The starting design is a helical minibinder of 86 residues. Its target is the chloroplastic-like protein IN CHLOROPLAST ATPASE BIOGENESIS from flowering plants (Mesangiospermae), possibly just one domain of it.

Target sequence: MKVGGGVALGCPRAVAFPGIFFGRSRPAFRCYSSSSSSSPDHVSFIKDVAATQAPEHLNELLKILQVRGEEIISPGAKRGLIPLAIPLSRKGSDSVTALLRWPTAPSGMEMPLVEVRKYGVWLLAKNVDQYIHRVLVEADANSHQERERADELFRISAGAEKKLYEKGDFIASKISCLDTYILKKVGLFPDVLERRVKQHFDNGDNISALVTGEFYTKKEHFPGFARPFVFNAEILLKVGRNVEAKDAARGALKSPWWTLGCEYHEVANIAEWEDEQIEYIKEKVTEEGRQADLKKGKEPAQVALDEAAFLLDLASIDGTWDDCVKRIAECYREAGLRDVANFVVYRD

Starting binder sequence: GDDIIEELMELIDEIFDIVMEIFEEDEDERLKEILYSARNLMRRYIRDEARNSDNDEELREELQRDMRSFLREVADLFDAFRLFSS

The two are predicted to dock like this:
């Protein structure tokens, strides 16, 4: 049973809405008759602009997103988005599905699939294959309702060099709950773990909710993401463990704030902080703060990377991503990451 | 009272010792860390529930039911983690 409410990762009803930007197109000035494409495809963009290797099954993913009703958009359509995003598709007007080009990512989180929101990102999957596998399982489980779409998704998968899932595998497993199958056979997902907790609470099973919440926060599961700690703080509040909830929220704010999965102030309220962390970060990004870290012996490249991270945190508070792009790019150049700096400023 | 709390603490420790022995040949230290964390969570939960209870018989029955739920959830998540990690 789905927990009602806040986070819905359902397929959008998908209305193909032409992503044509009026008045910005310059078809005649770009070339003679052979210049029919105005921006690189996603594979070329990742290679040439993001300066990294595209995921092996990116083309299959793009087809899957389109079949699921999302509109494929230019990888250069980065205006208003967190600058680390490589856009793939759009679900209506409010959210973008993207790959995250994260230069300081923990191991295993180099290019995850995310949903871009106003204040940051939500982790959809740690990699493209994990996402595709889950989509196929869900399509198989729900095929009686949308069989044409399910058949198309399986056709796309059969064309890949690697079979992730065969129709019928869920039923053959004898696992009765779809979410349990996903956790056991596909991988760990924030939304599935959070739904499991909500189901435990609906059943009056507080200890299982606490166990799942603590499991969710283990550093090996979603390294570098604050969301598990935020959710665990909410669990602890619900069971009346307010001091532990405050500590969990304070711990969450030690990870990048654009990974909270919610507004900064919601977490700061649980942490019982006013503006202390914001003021600390604002001081760290001043010339005085930079010089203080250099005097403590930090490597100049690391000081620059830390400044970029602090600037992203500040932008996440109000979703003012475009305001920090130039400064963040300068930080990456100073850290020796010229290719990342060029990616961050790139716009169609 | 205090005797029931200590009895339940010893029981949970004994159960986790058995679980750890079953996976002694498993060299995945992440699984061991998860199991230790789960034990510590259960021990805190027992202490907190006992502190808020006025009725020893109801407390004993509730904690036994909660311990069973706890062990079931640990087993489910441990199974999921092991398959994902391998």

The binder rests its second and third helices against the target. Binder Leu41, Tyr45, Phe70 and Leu77 cover a nonpolar stretch of target helix that includes Ile207, Leu210, Val211 and Phe215. Around it, binder Glu73 and Asp76 pair with target Arg196, while the end of the third helix lies near target Lys184 and Leu188. All structures and effects described here come from a prediction model, and real binding may differ.

Each mutant is built on the baseline, the best design up to that point, and compared with it.

## Mutant 1: L77K

L77K replaces a leucine on the binder's third helix that nestles against target Val211, Thr212 and Phe215. Carrying it, the binder is predicted to be severely impaired in binding relative to the baseline. The model can no longer place the binder reliably, so the new contacts are unknown. Lysine probably brings a charge into a greasy site where it is costly to shed water. Leu77 stays.

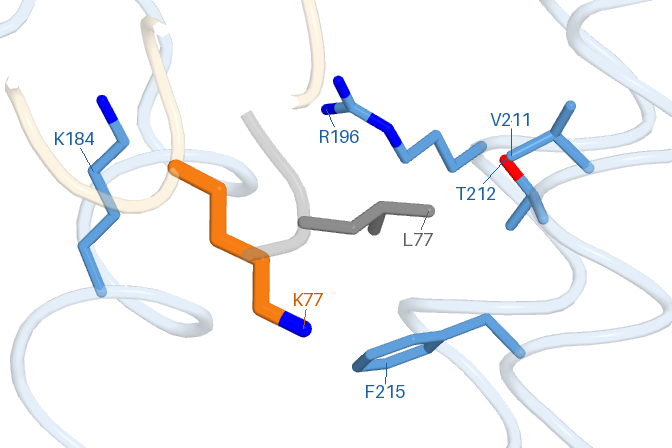
L77K, laid onto the baseline pose near target Val211, Thr212 and Phe215, with the old side chain gray, the new one orange and target residues blue. Throughout, dashed lines are the polar contacts of just the one model drawn; a bond that most other predictions lack is treated as absent in the text.

## Mutant 2: S37R and L77W

S37R removes a second-helix serine that hydrogen-bonds to target Glu214 and Lys218, and L77W enlarges the leucine facing Val211, Thr212 and Phe215. The binder bearing both is expected to engage the target less tightly than the baseline does. Again no dependable pose emerges. Tryptophan may be too bulky, or arginine may sit badly beside Lys218, but the effects cannot be separated. Neither is kept.

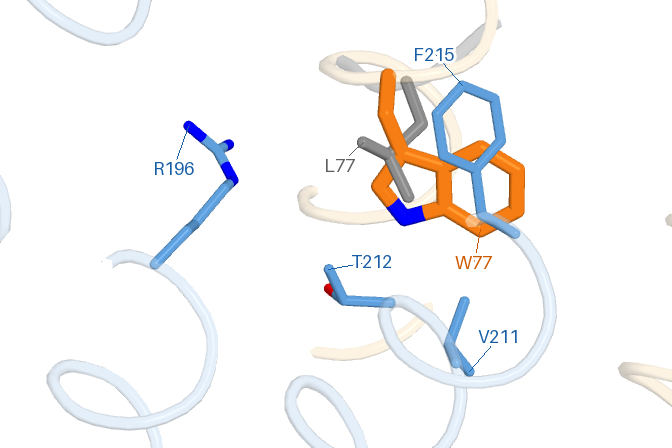
L77W with target Arg196, Val211, Thr212 and Phe215.

## Mutant 3: D48E

D48E lengthens an acidic side chain on the second helix, where binder Asp48 forms a salt bridge with target Arg241 but also lies close to the like charge of Glu244. In the model, D48E appears highly beneficial to binding.

Glu48 only grazes Arg241, and the close approach to Glu244 is gone. Farther away, binder Phe84 gains packing against target Lys184, Lys185 and Val186. Relief of repulsion may let the binder settle better, even at the price of a salt bridge. This mutant becomes the baseline.

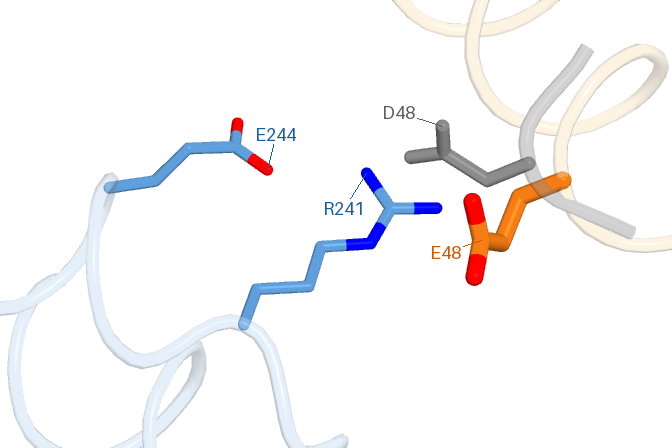
D48E beside target Arg241 and Glu244.

## Mutant 4: S69N

S69N alters a third-helix serine whose contact with target Ser208 is a backbone hydrogen bond. Predicted binding after S69N is stronger. Asn69 keeps that bond and also rests against target Asp205, while binder Ala80 picks up contact with Lys184. The longer, neutral side chain likely helps by reaching a loop that serine does not. Asn69 is carried forward.

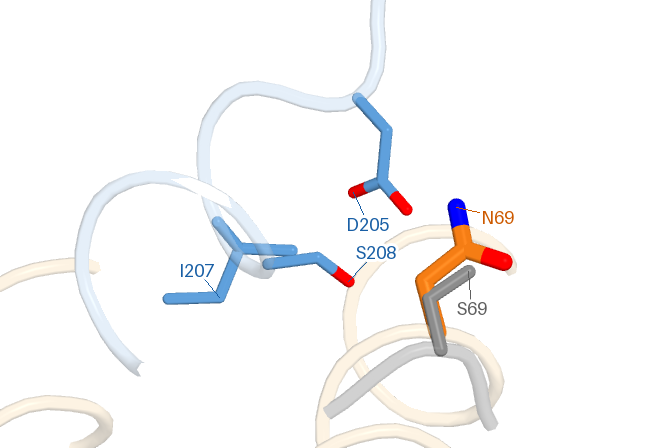
S69N near target Asp205, Ile207 and Ser208.

## Mutant 5: N69Q and F81I

N69Q extends the asparagine touching target Asp205 and Ser208, and F81I removes a third-helix ring that lies against Phe215 and His221. Together, the substitutions sharply reduce computed affinity for the target.

Gln69 hardly reaches its neighbors, and Ile81 retains Phe215 but not His221. Binder Ser37 loses its hydrogen bonds and Leu41 leaves Val211, despite some added packing along the third helix. The binder seems to shift, though either mutation could be responsible. Both are dropped.

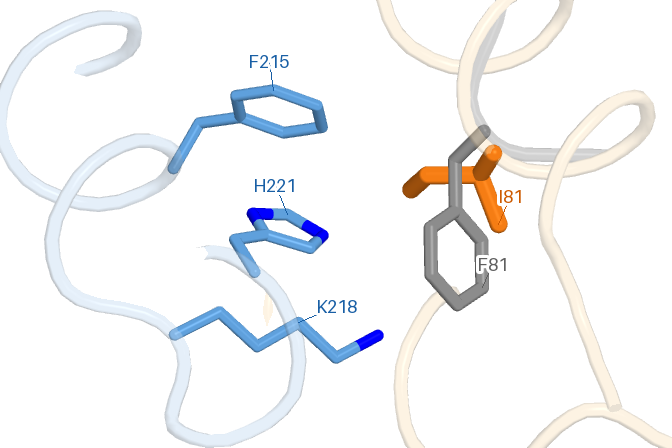
F81I with target Phe215, Lys218 and His221.

## Mutant 6: F78I

F78I replaces another third-helix phenylalanine, this one touching target Phe215. Carrying it, the binder is predicted to bind better than the baseline.

Ile78 has no lasting contact with the target. Elsewhere, binder Arg44, Asp79 and Leu83 gain packing on Arg241, Lys184 and Lys185 respectively, while Ala80, Phe81 and Phe84 each give some up. These exchanges do not clearly explain the gain; perhaps the smaller residue lets the helix seat differently. Ile78 joins the baseline.

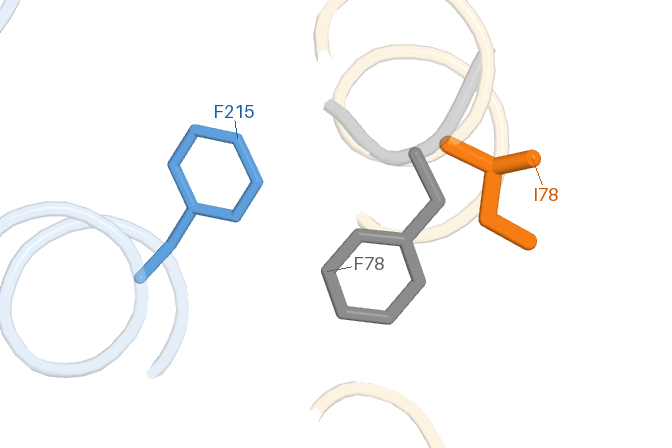
F78I near target Phe215.

## Mutant 7: N69R

N69R puts a positive charge where binder Asn69 meets target Asp205 and Ser208. The binder bearing N69R is expected to engage the target about as tightly as the baseline does. Arg69 preserves the packing and the backbone hydrogen bond but forms no salt bridge with Asp205, so its charge seems to add little. Binder Leu41 also loses Leu210, and Asp66 loses Ile207. Asn69 remains.

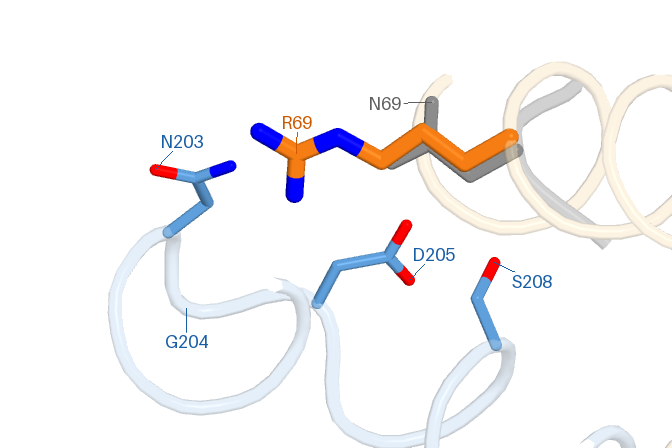
N69R with target Asn203, Gly204, Asp205 and Ser208.

## Mutant 8: N69D

N69D turns the same amide, next to target Asp205 and Ser208, into an acid of nearly identical shape. N69D appears detrimental to predicted binding. Asp69 now faces the like charge of Asp205, the hydrogen bond to Ser208 disappears, and binder Asp66 and Leu83 lose packing. With size essentially constant, repulsion is the likely cause. The baseline is unchanged.

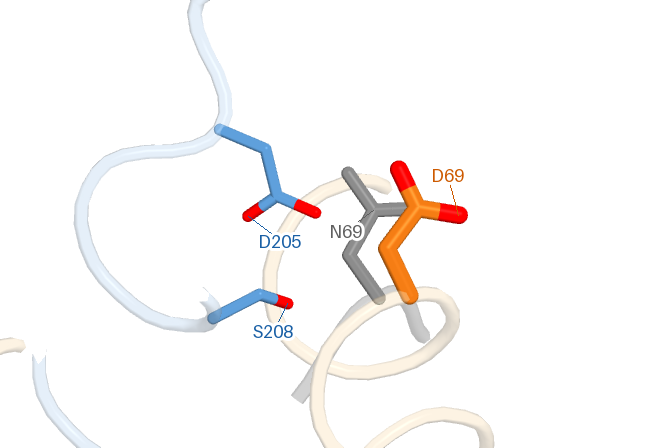
N69D beside target Asp205 and Ser208.

## Mutant 9: Y45W and F84M

Y45W enlarges a second-helix ring that currently touches target Ile207. F84M changes a residue near the binder's C-terminus that lies against Leu188, Glu220 and His221. Modelled binding after the pair is stronger.

Trp45 spreads over Asn206, Ile207 and Leu210, and binder Leu41 now reaches Ile207 too. Met84 keeps Leu188 and His221 but releases Glu220, and binder Leu83 leaves Lys184. Fuller coverage of the nonpolar stretch is a plausible reason, as is methionine's adaptable shape, but neither mutation is tested alone. Both enter the baseline.

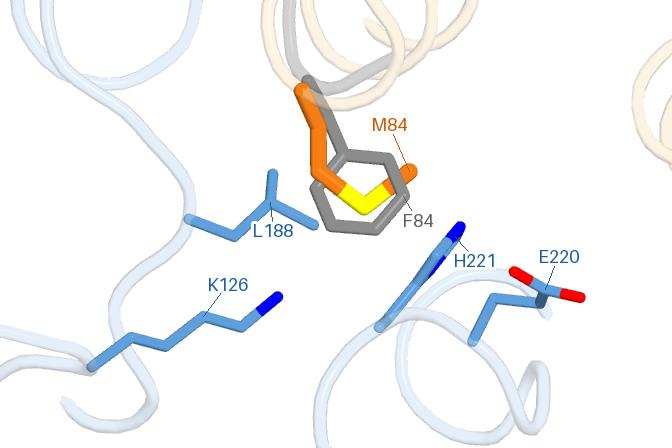
F84M among target Lys126, Leu188, Glu220 and His221.

## Mutant 10: F70Q and E73Y

F70Q makes polar a third-helix residue that covers target Ile207 and Val211. E73Y replaces a glutamate that pairs with Arg196, hydrogen-bonds to His200 and Thr212, and rests on Ser208 and Val211. These substitutions greatly reduce predicted affinity, and the model finds no trustworthy arrangement for the complex. Losing nonpolar cover, a polar network, or both could account for this. Phe70 and Glu73 stay.

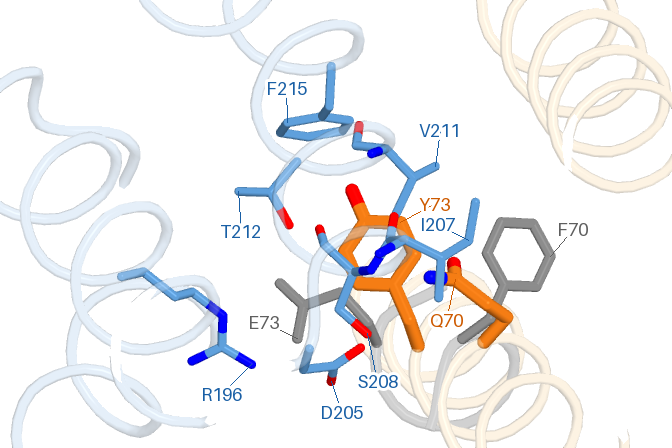
F70Q and E73Y, laid onto the baseline pose near target Arg196, Ile207, Val211 and Thr212.

## Mutant 11: L41D

L41D introduces an acid on the second helix, where leucine contacts target Ile207, Leu210, Val211 and Glu214. Carrying it, the binder is predicted to be badly impaired relative to the baseline.

Asp41 forms a salt bridge with Arg241 but abandons the leucine's packing, and binder Arg30, Trp45 and Asp66 lose contacts as well. The new ion pair apparently cannot repay the loss of hydrophobic burial. The mutation is discarded.

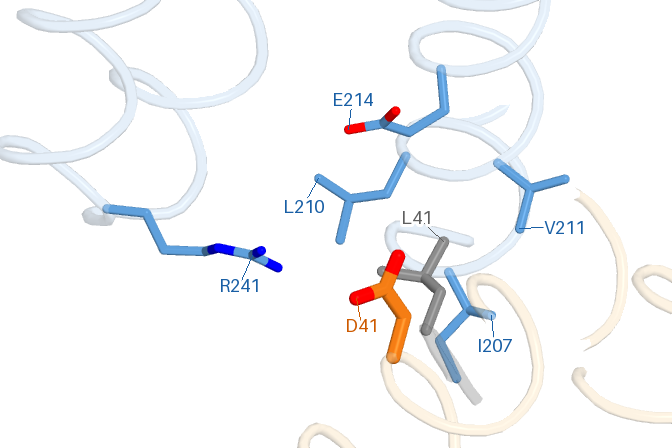
L41D with target Ile207, Leu210, Val211, Glu214 and Arg241.

## Mutant 12: D76L

D76L removes a third-helix charge that forms salt bridges with target Lys184 and Arg196. The binder bearing D76L is expected to hold the target about as tightly as the baseline does. Leu76 lies against both residues instead. Lysine and arginine have long hydrocarbon stems, and packing on them may make up for the lost ion pairs. Asp76 is retained.

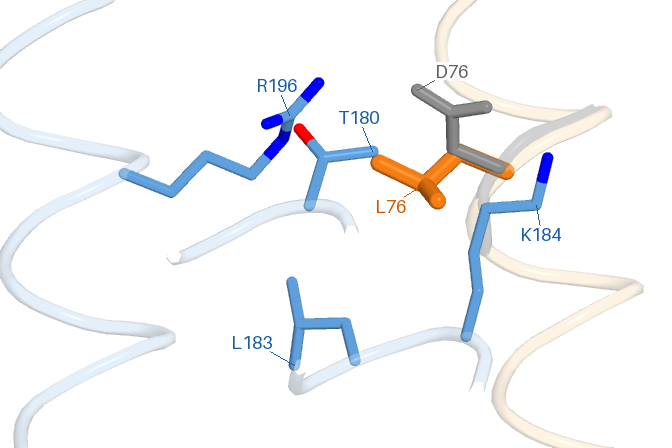
D76L near target Thr180, Leu183, Lys184 and Arg196.

## Mutant 13: L41I

L41I moves the branch point of the side chain facing target Ile207, Leu210, Val211 and Glu214. It appears largely inconsequential for predicted binding. Ile41 keeps all of these but Ile207, and binder Glu33 gains a salt bridge with Lys218. Read alongside L41D, this suggests that nonpolar character matters more here than exact shape. Leu41 stays.

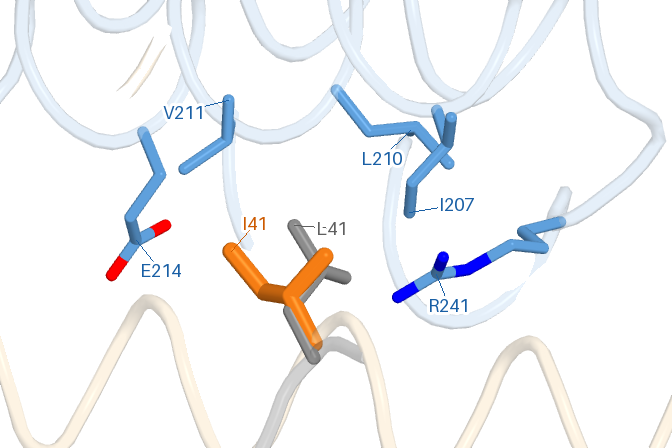
L41I with target Ile207, Leu210, Val211 and Glu214.

## Mutant 14: E33D and N69L

E33D shortens a second-helix glutamate that just brushes target Lys218, and N69L makes nonpolar the residue touching Asp205 and Ser208. Computed binding after both is about the same. Asp33 forms a salt bridge with Lys218, and Leu69 reproduces the asparagine's contacts, since a backbone hydrogen bond needs no polar side chain. Both changes may be tolerated, or they may offset each other. Neither is adopted.

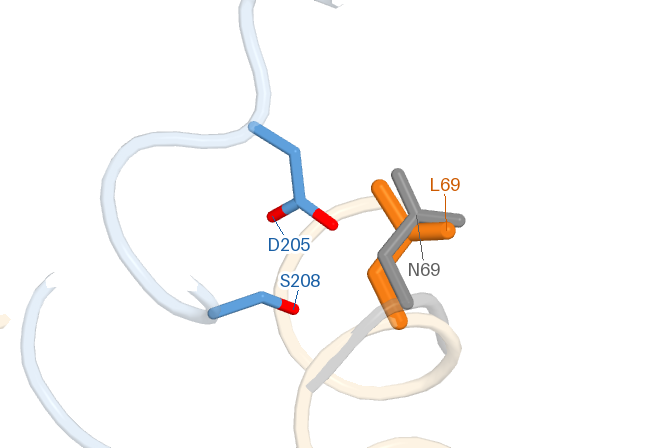
N69L beside target Asp205 and Ser208.

## What the target wants

The best design overall is mutant 9, which carries Y45W, D48E, S69N, F78I and F84M. It has a confidently modelled interface and is predicted to bind far better than the starting design.

Final binder sequence: GDDIIEELMELIDEIFDIVMEIFEEDEDERLKEILYSARNLMRRWIREEARNSDNDEELREELQRDMRNFLREVADLIDAFRLMSS

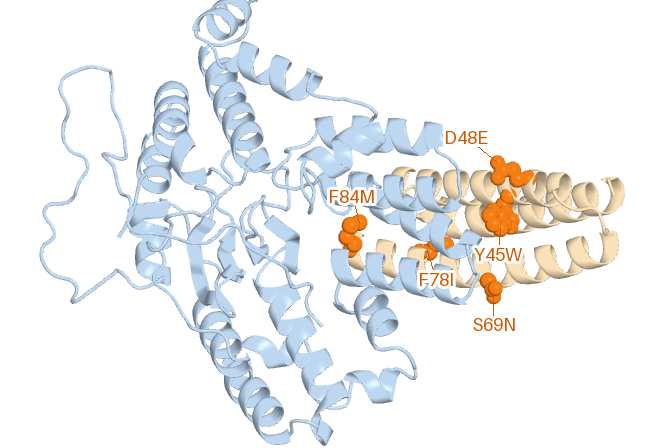
The final complex, with the target pale blue, the binder pale orange and side chains that differ from the start as orange spheres.

The predictions favor nonpolar cover over target Ile207, Leu210, Val211 and Phe215. That means leucine or isoleucine at binder position 41 and leucine at 77, supported by aromatic rings at 45, 70 and 81, although those rings were changed only in paired mutations. Beside this core, they favor keeping Glu73 with target Arg196, His200 and Thr212, also on paired evidence.

The margins allow more choice. Position 69 takes asparagine or arginine, 76 takes aspartate or leucine, and methionine at 84 fits against target Leu188 and His221. Glutamate is preferred to aspartate at 48, and isoleucine to phenylalanine at 78, though neither makes much direct contact.

The predictions argue against charges in the nonpolar core, as with Asp41 and Lys77, and against acids crowding target Asp205 or, probably, Glu244. An added salt bridge is, by itself, a poor guide to a better predicted binder.